# Editing a minibinder against a Fagaceae cystatin domain-containing protein

Target sequence: MKALNCFYLLSLLTLSLYATAMGGTGVFLDKGGWQPIRDVKDPFIQTLGWISVTQHNKRTGPPLSFVEVFKADIRKDKGTYYRVDLTAKDRLVSKKYQAIILELEEGLDLMSFTPLGR

Starting binder: EEEEEEEEEEEESIKELKEEAEEMFDFFAKWFEEYEEEEEDEEEEEYFRYRFMKLFEFFVKDFAKSKKERPKLVKFAEKYFDKYFEKKKSQ

All structures and binding outcomes here are computed predictions, with no measurements behind them.

## Design 1: p.Glu36His, p.Glu43Tyr, p.Lys54Tyr

Binder Lys54, in helix 2, forms a salt bridge with target Glu103; Glu36 and Glu43 make no steady contact. Is this variant predicted to bind less well than its parent, the starting binder?

No, better, and it becomes the parent. Tyr54 hydrogen-bonds to target Glu103 and rests against Phe44 and Leu108, while binder Arg51 gains a salt bridge to target Asp42. Tyrosine probably suits this mixed polar and greasy patch, though no edit is tested alone.

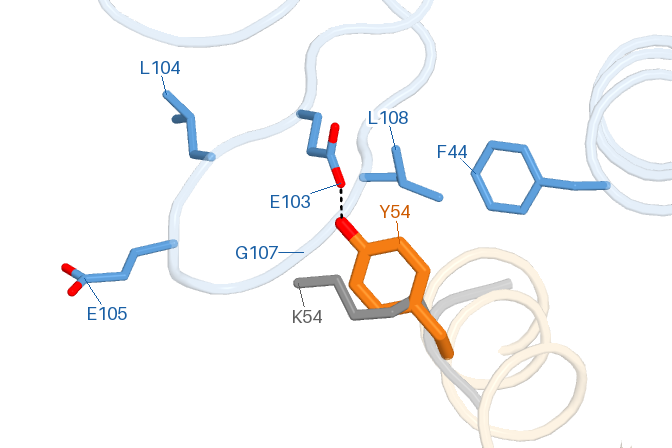
Close-up of p.Lys54Tyr (old side chain gray, new orange) with target Phe44, Glu103 and Leu108 (blue). Each close-up shows one of several predicted models, with close polar atoms joined by dashes; the text follows the consensus of the predictions, so the two can differ.

## Design 2: p.Phe27Leu, p.Phe32Val, p.Phe48Tyr

In binder helix 1, Phe27 meets target Gln46, Thr47, Trp50 and Phe66, and Phe32 meets Pro43. Binder Phe48 has no steady partner. What happens to predicted binding?

It likely goes up, making this the parent. Leu27 retains only target Trp50, Val32 keeps Pro43, and Tyr48 grazes Pro43. Binder Trp31 now reaches target Thr47, Trp50 and Phe66, perhaps using room freed by the smaller leucine.

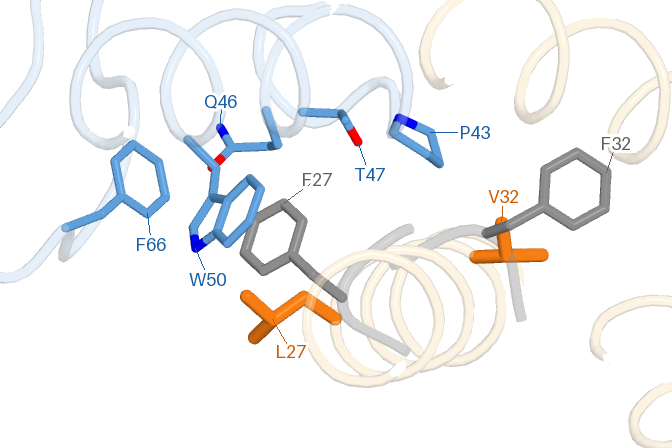
Close-up of p.Phe27Leu and p.Phe32Val with target Pro43, Trp50 and Phe66.

## Design 3: p.Tyr48Phe, p.Phe58Leu, p.Lys61Arg

Binder Tyr48 grazes target Pro43, Phe58 nestles among Leu48, Ile51, Ile101 and Leu108, and Lys61 bonds to Asp109 and the Leu108 backbone. Would these edits help or hurt the modelled interaction?

Hurt, badly; the parent stays. The binder shifts and Phe48 loses contact. Leu58 touches only target Gly107 and Leu108, and Arg61 moves to Glu106. Giving up hydrophobic contact and the Asp109 salt bridge together may be the cost.

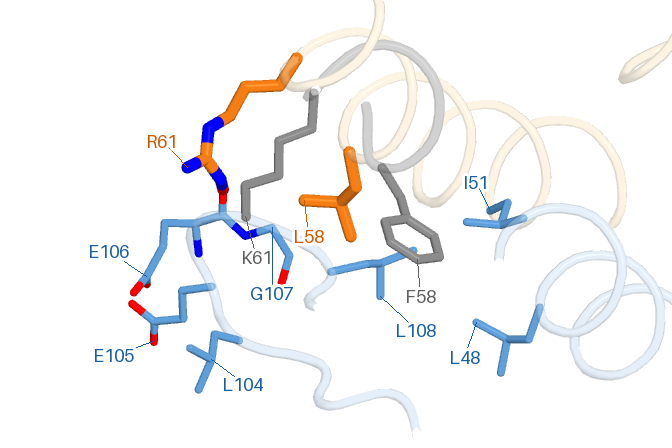
Close-up of p.Phe58Leu and p.Lys61Arg with target Ile51, Glu106 and Leu108.

## Design 4: p.Trp31Asn, p.Tyr50Glu, p.Asp62Lys

Binder Trp31 spans target Pro43 to Trp50 and reaches Phe66, Tyr50 brushes Cys6, and Asp62 pairs with Arg59. Predicted gain, loss or no change?

Essentially no change, so the parent stays. In a shifted pose, Asn31 keeps target Pro43 and Gln46, and Glu50 brushes Asn5. Lys62 pairs with target Asp109 but sits near the like-charged Arg59. Gains and losses may cancel.

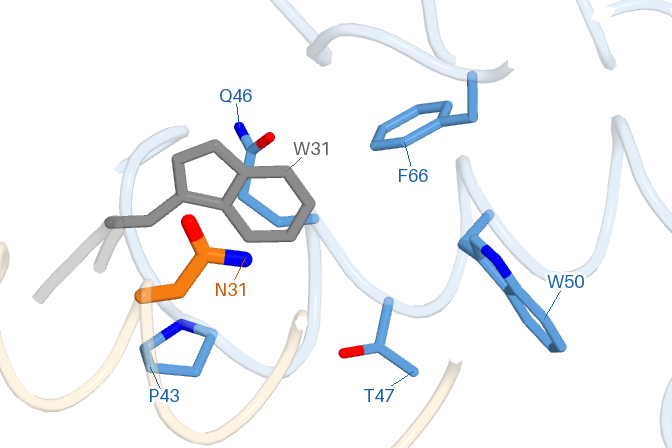
Close-up of p.Trp31Asn with target Pro43, Gln46 and Trp50.

## Design 5: p.Met24Tyr, p.Phe59Leu, p.Phe63Trp

Binder Met24 and Phe59 both cover target Trp50 and Ile51, while Phe63 meets Thr54 and Lys58. Is this variant expected to bind less well than the parent?

Yes, far less well, and it is dropped. As the binder shifts, Tyr24 loses target Ile51, Leu59 loses Trp50, and Trp63 trades Thr54 for Trp50. The reshaped side chains seem to fit this hydrophobic helix face poorly.

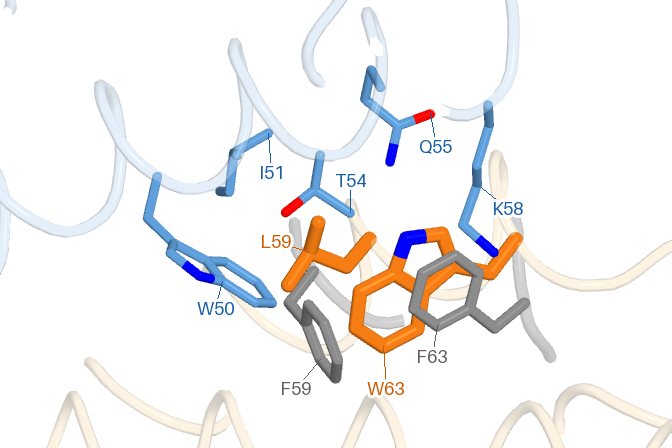
Close-up of p.Phe59Leu and p.Phe63Trp with target Trp50, Ile51 and Lys58.

## Design 6: p.Tyr48Met, p.Arg49Tyr, p.Tyr54Met, p.Asp62Glu

Binder Tyr48 grazes target Pro43, Arg49 has no steady partner, Tyr54 hydrogen-bonds to Glu103, and Asp62 pairs with Arg59. How does predicted binding respond?

It likely goes down; the parent stays. Met48 and Tyr49 make no steady contact, and Glu62 preserves the salt bridge. Met54 keeps tyrosine's neighbours but lacks its hydroxyl, so the lost hydrogen bond is a plausible cause.

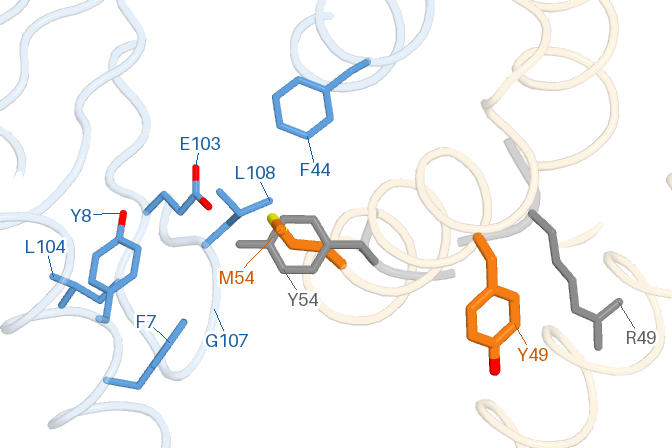
Close-up of p.Tyr54Met and p.Arg49Tyr with target Phe44, Glu103 and Leu108.

## Design 7: p.Trp31Asn, p.Tyr50Glu, p.Phe58Leu

Binder Trp31 lies along the target's Pro43–Trp50 stretch, Tyr50 brushes Cys6, and Phe58 sits between Ile51 and Leu108. Should the edits help or hurt computed binding?

Neither, really, and the parent stays. Asn31 keeps target Pro43 and Gln46, Glu50 loses contact, and Leu58 moves to Gly107 and Leu108. The shifted pose brings binder Phe59 to target Thr54, perhaps compensating. Leu58 alone therefore seems unlikely to explain design 3.

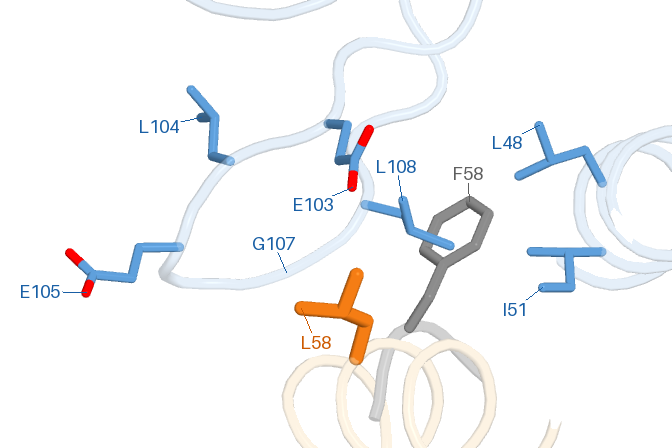
Close-up of p.Phe58Leu with target Ile51, Gly107 and Leu108.

## Design 8: p.Val32Leu, p.Tyr35Trp, p.Arg51Tyr

Binder Val32 touches target Pro43, Tyr35 hydrogen-bonds to Asp39, and Arg51 pairs with Asp42 beside Phe44. Is the prediction gain, loss or no change?

Loss, so the parent stays. Leu32 and Trp35 keep their neighbours, and Tyr51 meets target Leu10 and Phe44. The bonds to target Asp39, Asp42 and Asp109 disappear, suggesting that bulk cannot replace polar pairing here.

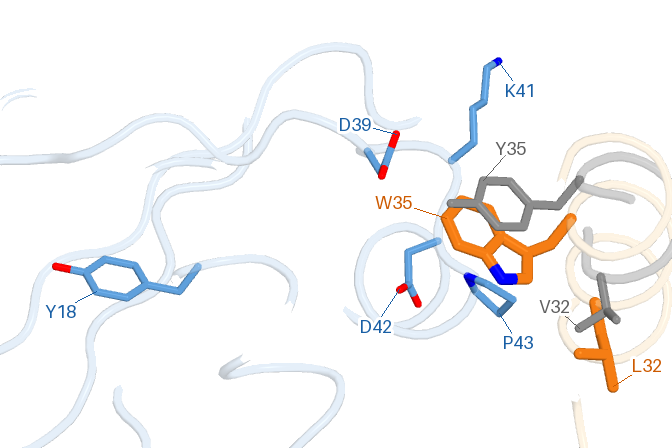
Close-up of p.Tyr35Trp and p.Val32Leu with target Asp39, Asp42 and Pro43.

## Design 9: p.Arg51Lys, p.Leu55Tyr, p.Lys79Glu

Binder Arg51 pairs with target Asp42, and Leu55 fits among Phe44, Thr47, Leu48 and Ile51. Binder Lys79, in helix 3, makes no steady contact. Is predicted binding weaker than the parent's?

Yes, much weaker; the variant is discarded. Lys51 loses the salt bridge and Glu79 stays uninvolved. Both Tyr55 and binder Phe58 leave target Leu48 and Ile51, as though tyrosine's bulk pushes helix 2 aside.

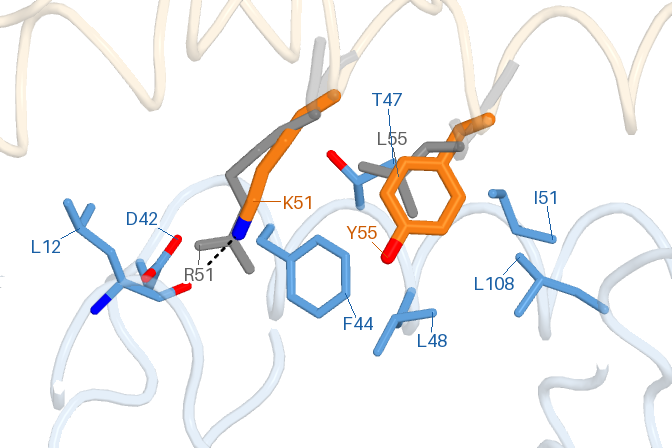
Close-up of p.Leu55Tyr and p.Arg51Lys with target Asp42, Phe44 and Ile51.

## Design 10: p.Glu20Arg, p.Glu23Asn, p.Tyr48Thr, p.Phe58Ser

Binder Glu20 pairs with target Lys58, Glu23 touches Trp50, Tyr48 grazes Pro43, and Phe58 lies between Ile51 and Leu108. What becomes of modelled binding?

It likely falls sharply; the parent stays. No reliable bound arrangement emerges, so reasons are speculative: serine offers little hydrophobic surface, and Arg20 could repel target Lys58.

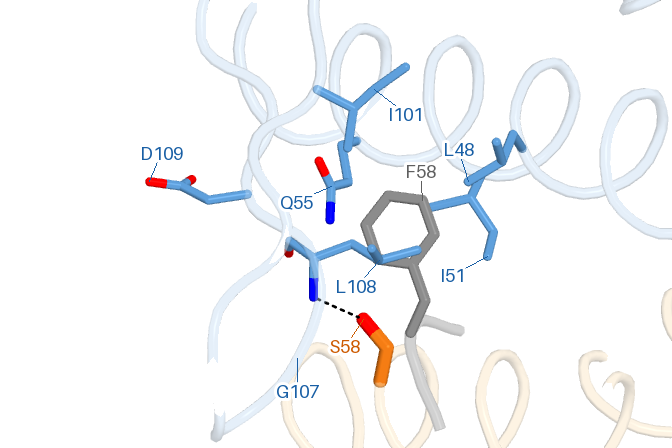
Close-up of p.Phe58Ser with target Leu48, Ile51 and Leu108.

## Design 11: p.Tyr50Trp, p.Leu55Val, p.Lys61Tyr

Binder Tyr50 brushes target Cys6, Leu55 sits between Phe44 and Ile51, and Lys61 pairs with Asp109. Are these edits predicted to help or hurt?

Hurt, severely, and they are dropped. The binder cannot be placed with confidence. Valine may be too short for the hydrophobic patch, and Tyr61 has no charge to offer the target's acidic residues.

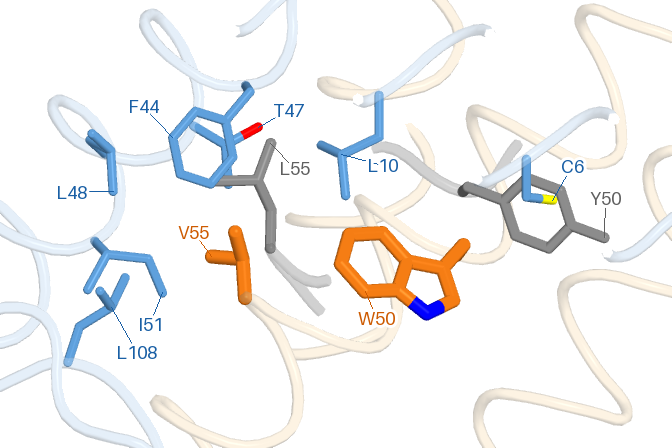
Close-up of p.Leu55Val and p.Tyr50Trp with target Cys6, Phe44 and Ile51.

## Design 12: p.Phe28Arg, p.Tyr35His, p.Phe59Ile

Binder Phe28 and Tyr35 touch target Pro43, Tyr35 also bonds to Asp39, and Phe59 covers Trp50 and Ile51. Gain, loss or no change in expected binding?

A large loss; the parent stays. The docking is too uncertain to read contacts from. Possibly arginine is unwelcome against the nonpolar proline, and isoleucine covers less than phenylalanine.

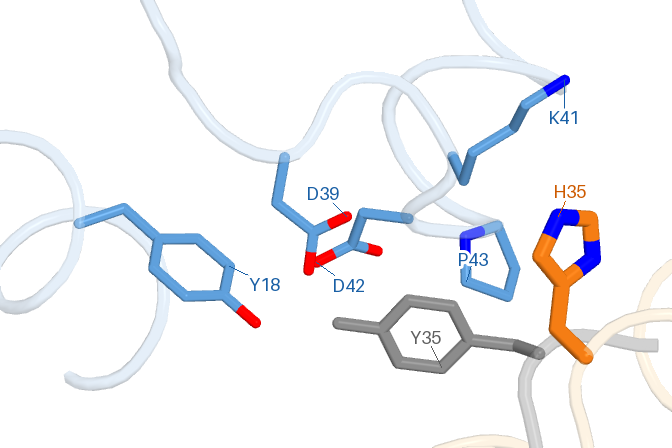
Close-up of p.Tyr35His, laid onto the parent's pose, with target Asp39, Asp42 and Pro43.

## Design 13: p.Tyr54Lys, p.Phe58Tyr, p.Glu78Thr

Binder Tyr54 meets target Phe44, Glu103 and Leu108, Phe58 lies among Leu48, Ile51 and Ile101, and Glu78 has no steady partner. Does this variant bind less well than the parent in the model?

Yes, less well, so it is set aside. Tyr58 keeps its neighbours and adds a hydrogen bond to target Ser52; Thr78 stays uninvolved. Lys54 only skims the target, and binder Arg51 loses target Asp42. This reverses gains from design 1, supporting tyrosine at 54.

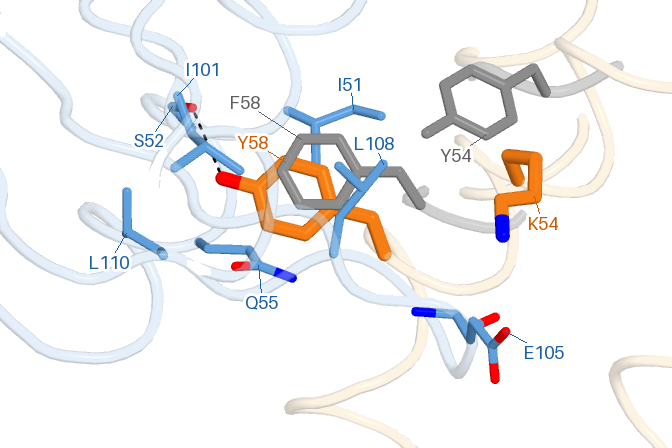
Close-up of p.Phe58Tyr and p.Tyr54Lys with target Ile51, Ser52 and Leu108.

## Design 14: p.Phe28Tyr, p.Leu55Met, p.Phe59Val

Binder Phe28 touches target Pro43, Leu55 reaches Leu48 and Ile51, and Phe59 covers Trp50 and Ile51. What happens to computed binding?

It likely drops; the parent stays. Tyr28 keeps target Pro43, but in the shifted pose Met55 loses Leu48 and Ile51, and Val59 loses Trp50. Shape apparently matters as well as hydrophobicity.

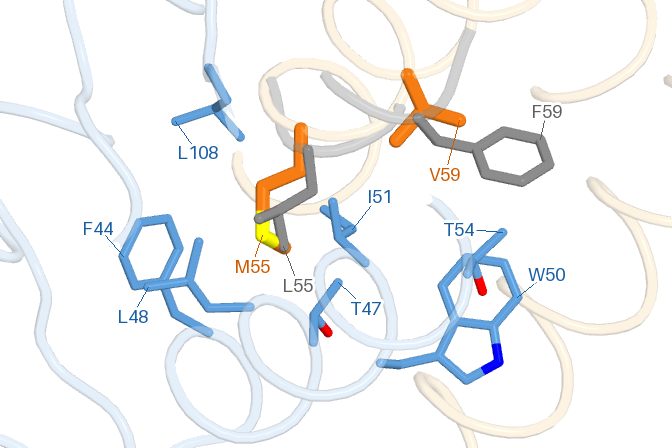
Close-up of p.Leu55Met and p.Phe59Val with target Leu48, Trp50 and Ile51.

## Design 15: p.Met24Ala, p.Phe28His, p.Phe59Tyr

Binder Met24 and Phe59 share target Trp50 and Ile51, and Phe28 touches Pro43. Would the edits help or hurt predicted binding?

Hurt, and they are not kept. His28 adds a hydrogen bond to target Thr47 and Tyr59 reaches Thr54, but Ala24 loses Ile51 and helix 2 slips off Leu48. The added contacts probably fail to repay the lost hydrophobic cover.

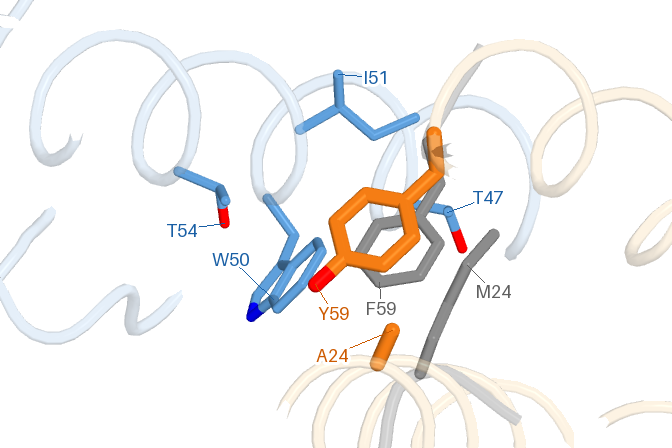
Close-up of p.Phe59Tyr and p.Met24Ala with target Trp50, Ile51 and Thr54.

## Design 16: p.Tyr35Leu, p.Phe58Leu, p.Asp62Arg

Binder Tyr35 bonds to target Asp39, Phe58 sits between Ile51 and Leu108, and Asp62 pairs with Arg59. Does the model give gain, loss or no change?

No real change; the parent stays. Leu35 only skims target Lys41 and Pro43. With the binder shifted, Leu58 meets target Glu103, Gly107 and Leu108, and Arg62 pairs with Asp109, which may offset the loss at 35.

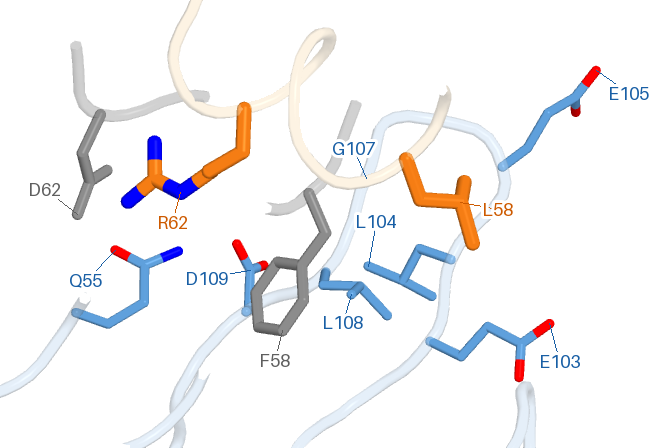
Close-up of p.Phe58Leu and p.Asp62Arg with target Gly107, Leu108 and Asp109.

## Design 17: p.Glu20Ile, p.Tyr50Glu, p.Phe58Leu, p.Asp62Lys

Binder Glu20 and Asp62 pair with target Lys58 and Arg59 respectively, Tyr50 brushes Cys6, and Phe58 lies between Ile51 and Leu108. Is this variant expected to bind less well than the parent?

No, better, and it becomes the parent. The binder shifts, with Ile20 against target Trp50 and Glu50 against Cys6. Leu58 forms a backbone-to-backbone hydrogen bond with target Leu108, while Lys62 lies along Glu106–Asp109 and pairs with Asp109. Leu58 and Lys62 appeared separately in neutral designs, so their combination, Ile20, or both may explain the gain.

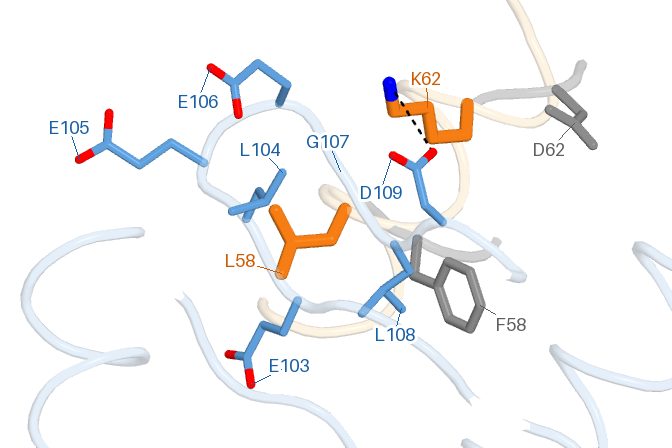
Close-up of p.Phe58Leu and p.Asp62Lys with target Glu106, Leu108 and Asp109.

## Design 18: p.Met24Arg, p.Glu38Ser, p.Leu55Ala, p.Lys62Gln

Binder Met24 touches target Thr47, Trp50 and Ile51, Leu55 meets Phe44 and Thr47, and Lys62 pairs with Asp109. Binder Glu38 makes no steady contact. Where does predicted binding go?

Likely far down; the parent stays. No dependable complex is modelled. Adding charge to a greasy patch, shrinking Leu55 and removing the salt bridge could each contribute.

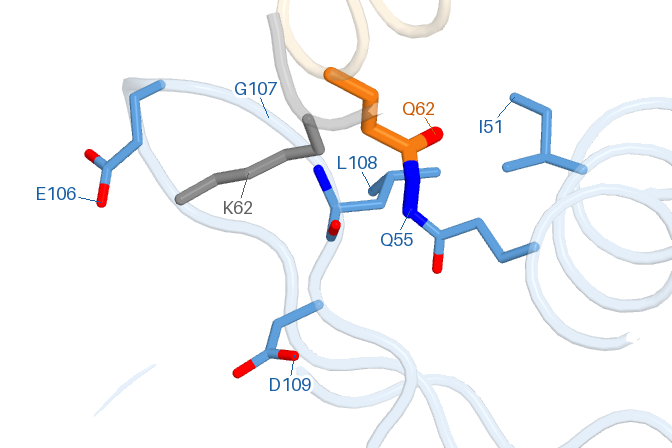
Close-up of p.Lys62Gln with target Glu106, Leu108 and Asp109.

## Design 19: p.Tyr35Arg, p.Arg51His, p.Lys61Tyr

Binder Tyr35 bonds to target Asp39, Arg51 to Asp42, and Lys61 to the Glu105 backbone. Would these edits help or hurt the modelled interaction?

Hurt, greatly, so the parent stays. Arg35 forms a salt bridge with target Asp39, but His51 loses Asp42 and Tyr61 loses the backbone bond. Removing positive charge beside both acidic patches probably outweighs the new pairing.

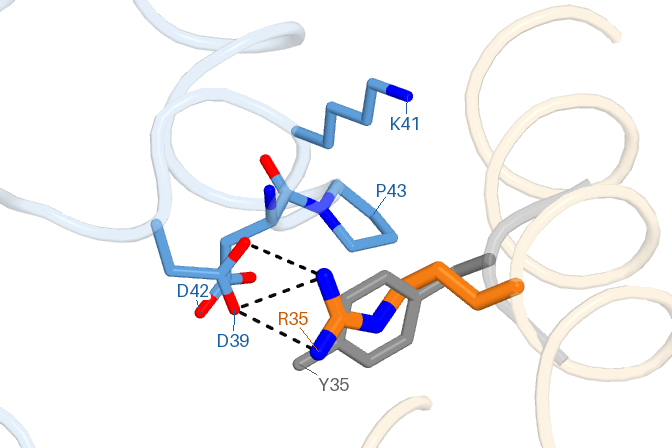
Close-up of p.Tyr35Arg with target Asp39, Asp42 and Pro43.

## What the target wants from a binder

The best overall is design 17, which also carries the edits of designs 1 and 2. It is predicted to bind far better than the starting binder, with a confidently modelled interface.

Final binder: EEEEEEEEEEEESIKELKEIAEEMFDLFAKWVEEYHEEEEDEYEEEYYRERFMYLFELFVKKFAKSKKERPKLVKFAEKYFDKYFEKKKSQ

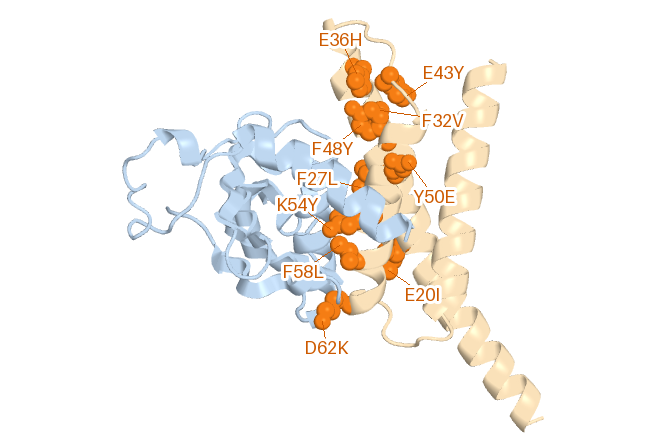
The whole final complex, target pale blue and binder pale orange, with side chains that differ from the start as orange spheres.

Edits always come in groups, so preferences at single positions are inferences. The predictions favor hydrophobic cover of the target's Pro43–Ile51 helix face by binder Met24, Phe28, Leu55 and Phe59. Every design that replaces any of these fares worse. Binder Ile20 and Leu27 add cover on target Trp50, while Trp31, despite its broad contact, appears replaceable.

Around that core, the predictions favor partners for the target's acids: binder Arg51 for Asp42, Tyr54 for Glu103, Lys61 near Glu105 and Glu106, and Lys62 for Asp109. Binder Tyr35 suits target Asp39, though leucine is tolerated in one combination. At binder position 58, leucine against target Leu108 is favored in the company of Ile20, Glu50 and Lys62.

The predictions argue against putting charge into the hydrophobic core, resizing its side chains, or replacing binder Arg51, Tyr54 or Lys61, even with similar residues.